# Mutating a minibinder against a Nocardia DinB family protein

Target, a DinB family protein from Nocardia: MTDLDVSGGSSAAGWRELGDAELVDVADKLRSLVWSWRMDNLMRLLVVFGWQDPIFKSPDWVRFDSGLGPGTCDVMGRDGEAERIEVAVTTLAADDAAGRAGVHDAFARMTTALTATLGEPSARIADVIPEIRWSGEETTLLLTDLLLMVRLRLVTNTWLAEYDEANGVQGQSTI

Starting binder: MIMTEEELVEYILDELEEYLEENPDGKFSIRTLYAIHEFAIKVNPKYDKRMKKILKKYLKKKK

A model of the two together, with the target as the first chain:
């Protein structure tokens, strides 16, 4: 059982982020996850991550509290198949220049910490919403700068290919 | 007439874009924007690009 303490970063004014040790722990658990990828089999995730019972549940979208507050983890799917596990690694920053800068800085620090542990990213997406990718055989781990929060995401390669095709990202994942 | 989920997303995004255009100084809940974003992507990943543009436009205008 991992105790994720979010008090280590920028805790003035109530904003919180995972420290490097906690971030790496979540990333390692996501990357090494052996699971059915079925929306009706989420018990495995509760055991692995120590998450609380769901706070919201529908056939294709289940929300948990990952330790940073309600709705900080989402498992999303289609037709009973899970496609994405998304974990907030910061809380929601203040909607001002300082908050946005704090999120940007956290994203940069987290990229460095994850690169040191996971190796060089397979892609860096330079977009309105910056994203770093570490490809695996059947899944890809993503770190996403959502402007007022950072999310760490594990997605199936099938979903990611559909996403990239729909959004014009094909073959241009390295910048 | 019954809307499909994609028709509902299109309607919501059209209305959101129009509201933000007509109210350049208006405040809108970022929590609501993120919820719309998550719903839109759940319906179809293609909506991520449009939603990112909305987010960029909204945050670019904040003081």
């Amino acid at each position: 059982m991992t105790d994720l303490d979010v008090s280590g970063g920028s805790s003035a004014a109530g904003w919180r982020e995972l420290g490097d040790a906690e971030l790496v722990d979540v990333a390692d658990k996501l990357r090494s996850l052996v699971w059915s990828w079925r929306m009706d089999n989420l018990m495995r995730l509760l055991v692995v991550f120590g998450w609380q019972d769901p706070i919201f549940k529908s056939p294709d979208w289940v929300r948990f509290d990952s330790g940073l507050g309600p709705g900080t983890c989402d498992v999303m799917g289609r037709d009973g198949e899970a496609e994405r596990i998304e974990v907030a690694v910061t809380t929601l920053a203040a909607d001002d220049a300082a908050g946005r800068a704090g999120v940007h800085d956290a994203f940069a620090r987290m990229t460095t910490a994850l690169t040191a542990t996971l190796g060089e990213p397979s892609a860096r997406i330079a977009d309105v919403i910056p994203e770093i990718r570490w490809s695996g055989e059947e899944t890809t781990l993503l770190l996403t700068d959502l402007l007022l929060m950072v999310r760490l995401r594990l997605v199936t390669n099938t979903w990611l290919a559909e996403y990239d095709e729909a959004n014009g990202v094909q073959g241009q994942s390295t910048i | 007439m019954i809307m499909t989920e994609e028709e509902l997303v299109e309607y919501i995004l059209d209305e959101l874009e129009e509201y933000l255009e007509e109210n350049p100084d208006g405040k809108f809940s970022i929590r609501t924007l993120y919820a719309i974003h998550e719903f839109a992507i759940k319906v179809n990943p293609k909506y991520d690009k449009r939603m990112k543009k909305i987010l960029k436009k909204y945050l670019k205008k904040k003081k």

Every structure and every statement about binding here comes from computation rather than experiment.

## Trial 1: V43D

V43D yielded a binder predicted to grip the target less firmly than the starting design, which remained the current lead. The mutation put a charge in place of a hydrophobic side chain in the binder's second helix. Neither version docked convincingly, so no contact could explain the loss.

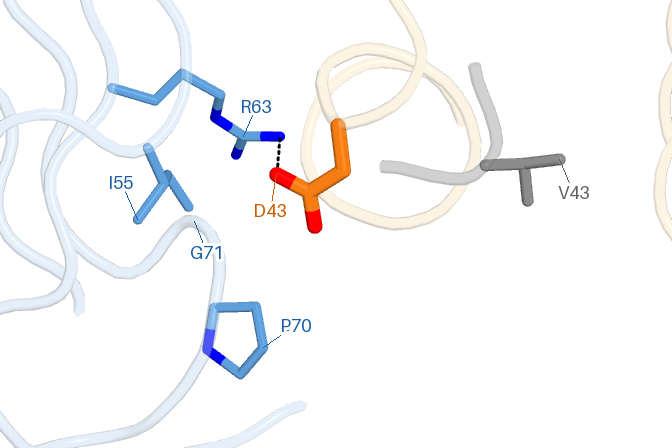
V43D near target Ile55, Arg63 and Pro70, with the old binder overlaid on the new pose (old side chain gray, new one orange, target residues blue). Throughout, dashed lines are the polar contacts of just the one model drawn; the description keeps to bonds found in a majority of the models.

## Trial 2: Y34D/P45G/K62R

In the presence of Y34D/P45G/K62R, predicted binding was diminished. The binder lost an aromatic ring in helix 2, gained a flexible glycine in helix 3 and kept a positive charge near its C-terminus. Its placement remained uncertain, and no single mutation could be blamed.

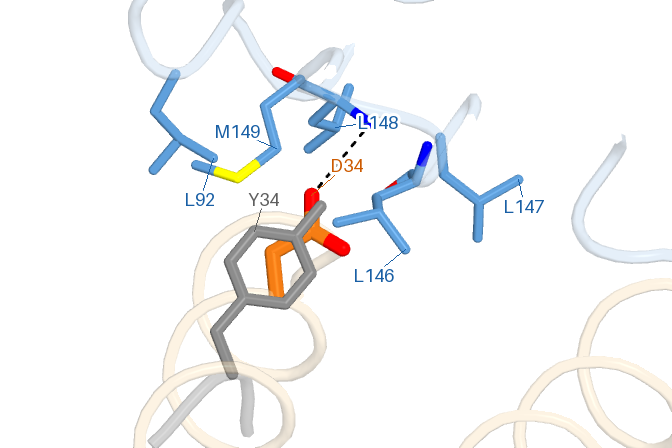
Y34D beside target Leu146, Leu147, Leu148 and Met149.

## Trial 3: H37I

Predicted binding after H37I was reduced. A polar ring in helix 2 became a branched hydrocarbon, but without a reliable model of the complex, the cause was unclear.

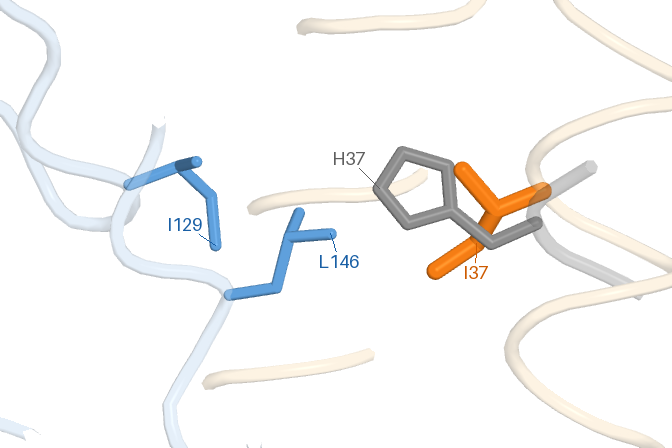
H37I with target Ile129 and Leu146.

## Trial 4: Y34R

Y34R was a probable impairment, by prediction. Both charges tried at binder position 34 had now appeared in weaker designs, hinting that charge suited it poorly, although there were no dependable contacts to confirm this.

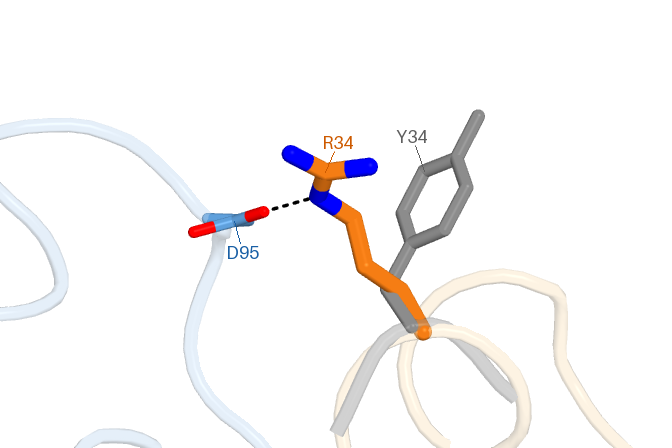
Y34R near target Asp95, with the old binder overlaid on the new pose.

## Trial 5: K49S

With K49S, the binder was predicted to hold the target about as firmly as before. Shortening this helix 3 side chain and removing its charge left the docking unresolved, and the current lead stayed.

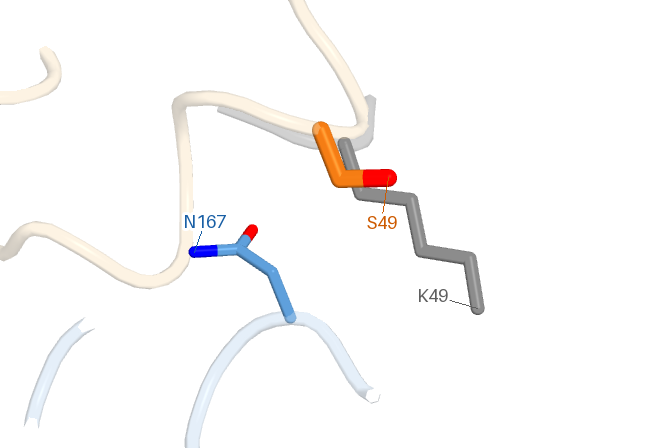
K49S near target Asn167.

## Trial 6: E38W/K42D/K56F

E38W/K42D/K56F yielded a binder expected to grip about as firmly as the current lead. Two new aromatic groups and a charge reversal, spread over helices 2 and 3, produced no well-defined interface and were not kept.

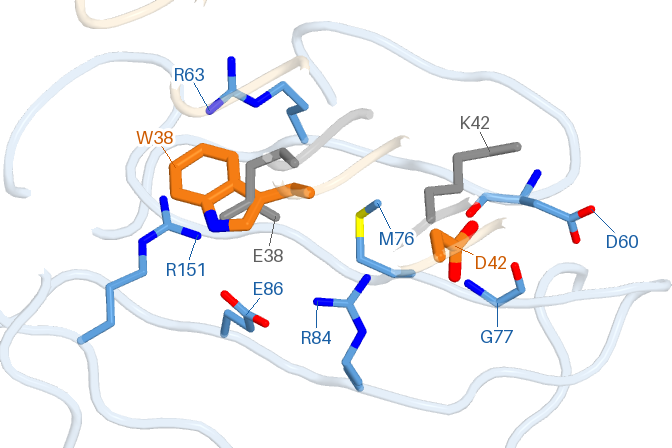
E38W and K42D with target Asp60, Arg63, Met76 and Arg84.

## Trial 7: I30H/E38W/Y58S

In the presence of I30H/E38W/Y58S, computed binding was diminished. Trp38 had been part of the previous, neutral combination, so suspicion fell on the loss of hydrophobic bulk at binder positions 30 and 58. The uncertain docking left this untested.

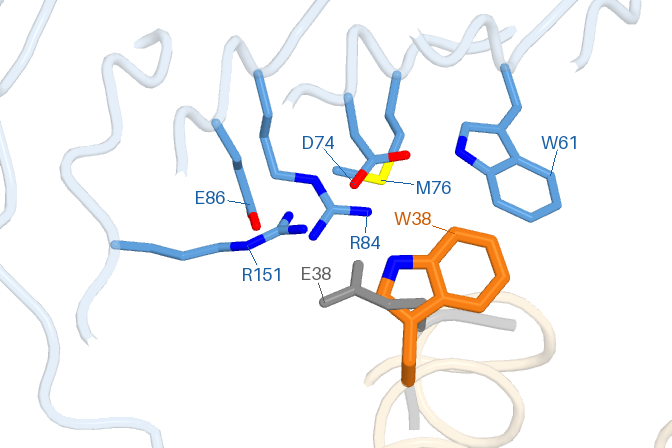
E38W with target Trp61, Asp74, Met76 and Arg151.

## Trial 8: K49E

Modelled binding after K49E was reduced. Since serine had been tolerated at binder position 49, the added negative charge was a likelier cause than the missing lysine. No trustworthy contacts were available.

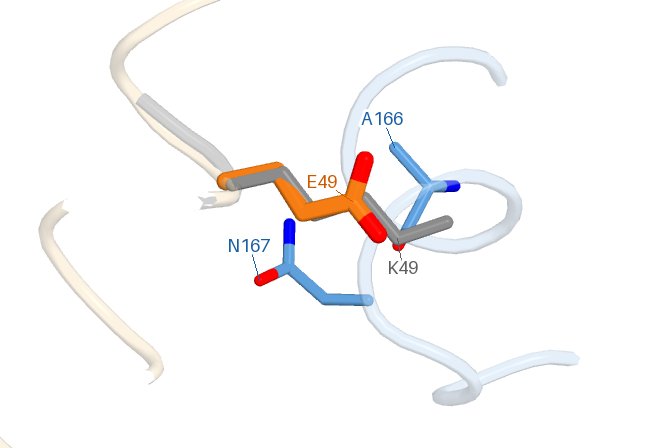
K49E near target Ala166 and Asn167, with the old binder overlaid on the new pose.

## Trial 9: K49N

K49N was a probable wash in predicted binding and was not kept. Docking was still ambiguous, but the series was consistent: binder position 49 accepted two neutral polar residues and fared worse with an acid.

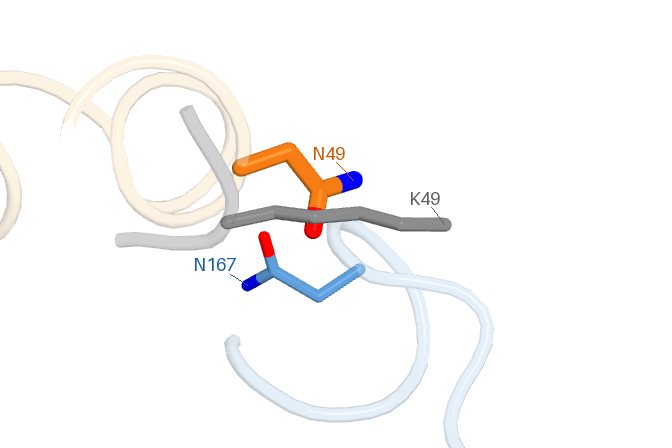
K49N near target Asn167.

## Trial 10: I30S/K56L

With I30S/K56L, the binder was predicted to hold the target about as firmly, although it now took up a defined position. Binder Ser30 rested on target Leu92 and hydrogen-bonded to the Ala93 backbone, while binder Leu56 only grazed target Arg100, Val128, Ile129 and Leu147. These contacts brought no clear gain, and the starting design remained the current lead.

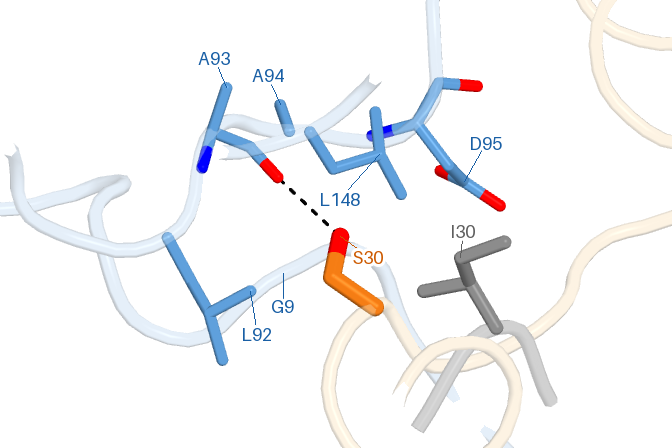
I30S with target Leu92, Ala93 and Asp95.

## Trial 11: D48A

D48A yielded a binder predicted to grip the target more firmly, and it became the current lead. Where the Asp48 version had no settled placement, the new Ala48 in helix 3 packed against target Tyr163. A methyl group plausibly suited that ring better than a carboxylate, which is costly to strip of water. Alanine may also have steadied the helix.

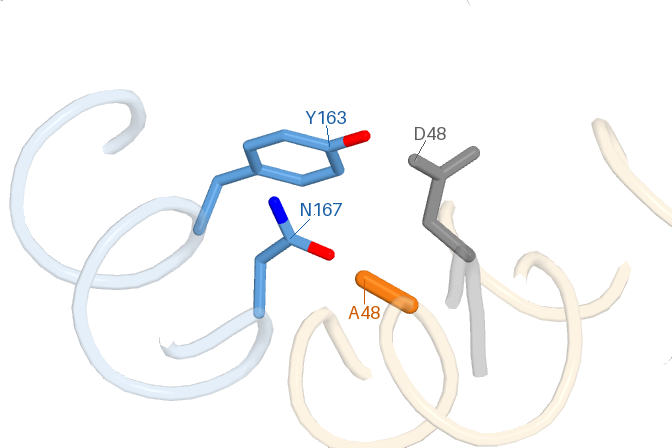
D48A with target Tyr163 and Asn167.

## Trial 12: Y34L/P45V

In the presence of Y34L/P45V, predicted binding was greatly enhanced, and this design became the current lead. Binder Tyr34 had packed on target Leu146 and Met149 and hydrogen-bonded to Arg151. Leu34 gave up that bond and settled against the target's three consecutive leucines, Leu146, Leu147 and Leu148, a natural match for an aliphatic side chain.

Binder Pro45 had lain against target Glu162 and Tyr163. Val45 kept both contacts, added Trp159 and made a backbone hydrogen bond to Asn167. Elsewhere, binder Ile30 and Leu59 reached target Arg100, and binder Lys42 hydrogen-bonded to the target's Gly77 backbone. The binder seemed to have seated better as a whole, but the credit could not be divided between the mutations.

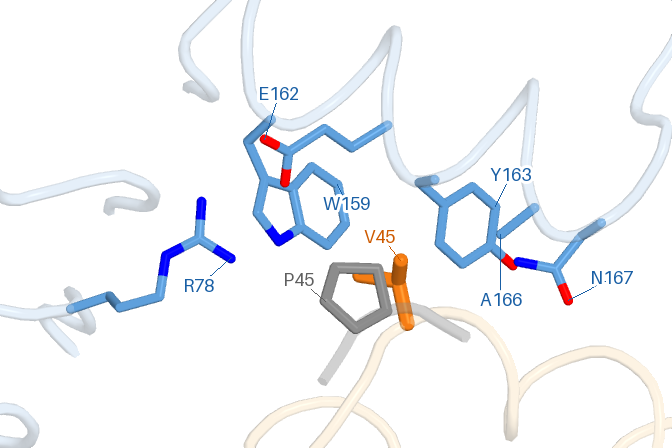
P45V with target Trp159, Glu162, Tyr163 and Asn167.

## Trial 13: K42F

Predicted binding after K42F was improved, and the mutation joined the current lead. Binder Lys42, in helix 2, had packed on target Asp60 and Trp61 and bonded to the Gly77 backbone. Phe42 kept the packing and lost the bond. A rigid aromatic ring against the tryptophan was apparently worth more than a hydrogen bond from a flexible lysine.

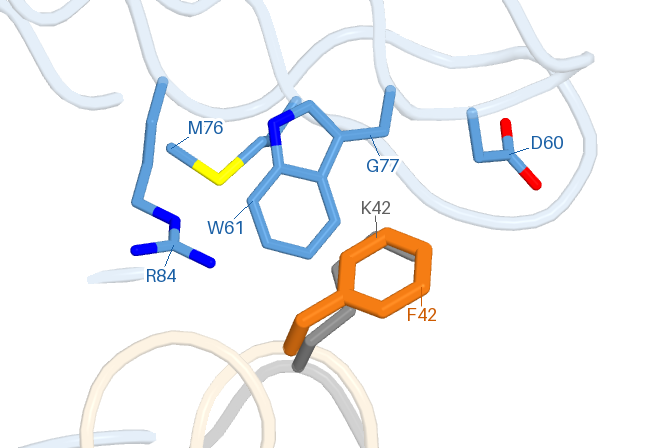
K42F with target Asp60, Trp61, Met76 and Gly77.

## Trial 14: L34D/E38Q/F42Q

L34D/E38Q/F42Q was a probable severe impairment, with far weaker predicted binding. Binder Asp34 traded packing on target Leu147 and Leu148 for a salt bridge with Arg151. Binder Gln38 stayed on target Trp61 but lost the salt bridge from Glu38 to target Arg63. Binder Gln42 packed on target Trp61 and Met76 and hydrogen-bonded to Arg84 and the backbones of Asp60 and Gly77.

Farther along, binder Val45 and Lys49 lost their backbone bonds to target Asn167, although positions 41, 45 and 48 picked up packing. The new polar bonds probably could not repay the loss of two hydrophobic anchors, though no mutation was isolated.

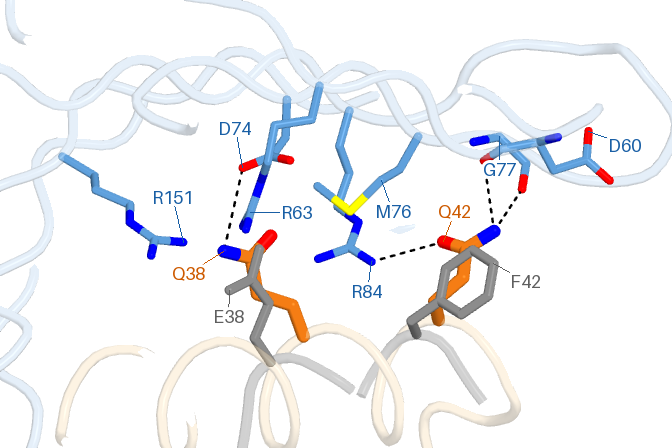
F42Q and E38Q with target Asp60, Arg63, Gly77 and Arg84.

## Trial 15: E38H

With E38H, the binder was expected to hold the target about as firmly, so the current lead stayed. Binder Glu38, in helix 2, had packed on target Trp61 and paired with Arg63, but it also lay near the like-charged Asp74. His38 packed on Trp61, Asp74 and Met76. Relief of repulsion may have offset the lost salt bridge.

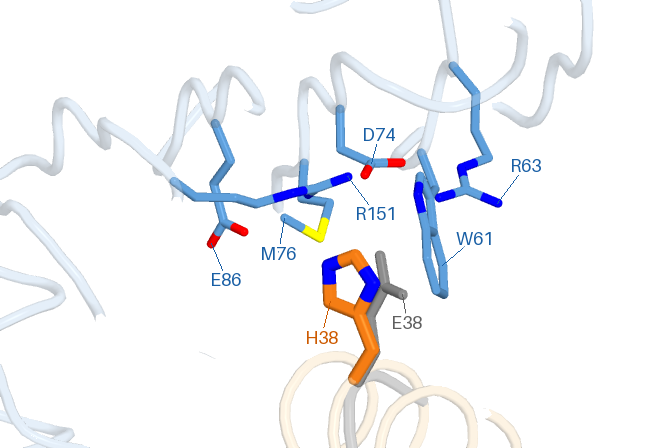
E38H with target Trp61, Arg63, Asp74 and Met76.

## Trial 16: E38L

E38L yielded a binder predicted to grip about as firmly as the current lead, and it was not kept. Binder Leu38 packed on target Trp61 and Met76, shedding both the salt bridge and the repulsion. As with histidine, the exchange seemed even, so extra hydrophobicity did not help at every position.

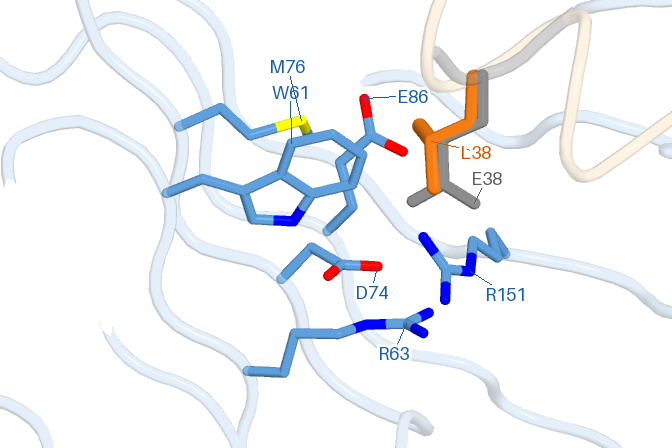
E38L with target Trp61, Arg63, Asp74 and Met76.

## Trial 17: I30L/R31Q/F39L

In the presence of I30L/R31Q/F39L, computed binding appeared unaffected, and the current lead stayed. Binder Leu30 kept the packing of Ile30 on target Asp95, Arg100, Leu147 and Leu148 but lost its backbone hydrogen bond to Asp95. Binder Gln31 lay on target Leu92, as Arg31 had. Binder Leu39 packed on target Trp61, which Phe39 had only brushed, and binder Lys62 gained a salt bridge with target Asp95. These small changes apparently cancelled.

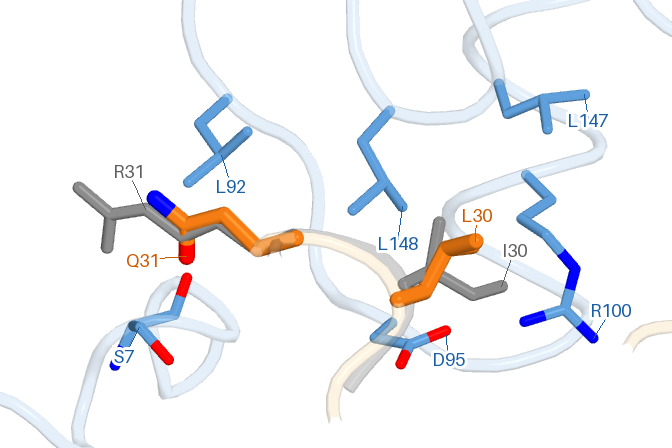
I30L and R31Q with target Leu92, Asp95, Arg100 and Leu147.

## Trial 18: E38Q/I41V/L55I

Predicted binding after E38Q/I41V/L55I was improved, and all three mutations entered the current lead. Binder Gln38 stayed on target Trp61 and gave up the Arg63 salt bridge, but replaced the repulsion from Asp74 with a hydrogen bond to it. Binder Val41, like Ile41, only skimmed target Arg84, Trp159 and Tyr163. In helix 3, Leu55 had packed on target Val128 and Ile129, whereas Ile55 touched these and Leu147 lightly.

The amide's bond to Asp74, which neither histidine nor leucine had made, offered a plausible explanation. However, E38Q was never tried alone and had also been part of the much weaker design in trial 14.

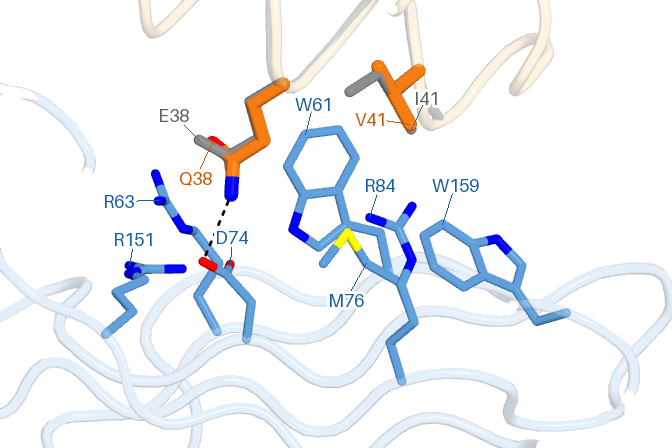
E38Q and I41V with target Trp61, Asp74, Arg84 and Trp159.

## Trial 19: N44D

N44D was a probable wash in predicted binding and was not kept. Binder position 44 lay in the loop between helices 2 and 3, and neither side chain made a lasting contact with the target.

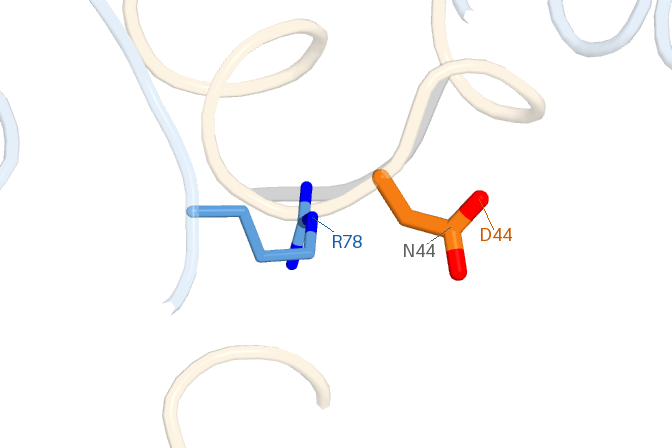
N44D near target Arg78.

## The resulting design

The best design came from trial 18 and carried Y34L/E38Q/I41V/K42F/P45V/D48A/L55I. It had a confidently modelled interface and was predicted to bind far better than the starting design.

Final binder: MIMTEEELVEYILDELEEYLEENPDGKFSIRTLLAIHQFAVFVNVKYAKRMKKIIKKYLKKKK

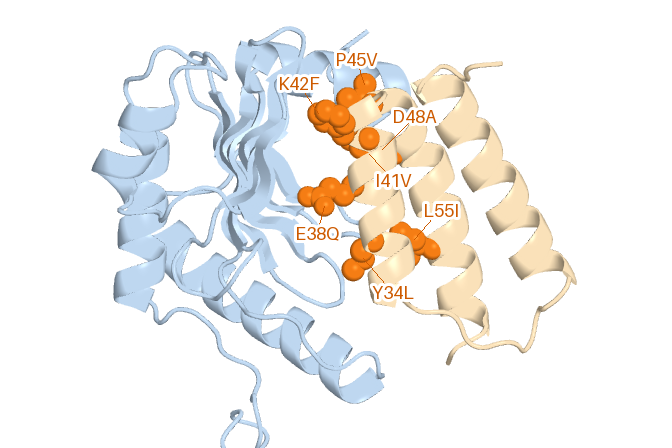
The whole final complex, with the target pale blue, the binder pale orange and the side chains that differ from the start as orange spheres.

## What the target wants from a binder

The predictions favored hydrophobic side chains on three target patches. The loop from Leu146 to Leu148 took aliphatic residues at binder positions 34 and 30, supported by binder Leu59. Target Trp61, flanked by Asp60 and Met76, favored an aromatic ring at position 42. The target helix bearing Trp159 and Tyr163 took small nonpolar residues, valine at 45 and alanine at 48. Of these choices, only Phe42 and Ala48 were gains from single mutations.

Polar contacts completed the modelled interface. Binder position 38 tolerated varied side chains, with the best design placing a neutral amide beside target Asp74. The binder backbone bonded to target Asp95 at position 30 and to Asn167 at 45 and 49. Binder Lys52, never mutated, formed a salt bridge with target Asp127 and a hydrogen bond to Tyr163, while binder His37 and Lys56 rested on target Ile129 and Val128, respectively.

The predictions argued against charge at binder position 34 and an acid at 48. More tentatively, since those designs never docked clearly, they disfavored acids at 43 and 49 and isoleucine at 37. Above all, they favored keeping the hydrophobic anchors at 34 and 42 over trading them for salt bridges and hydrogen bonds.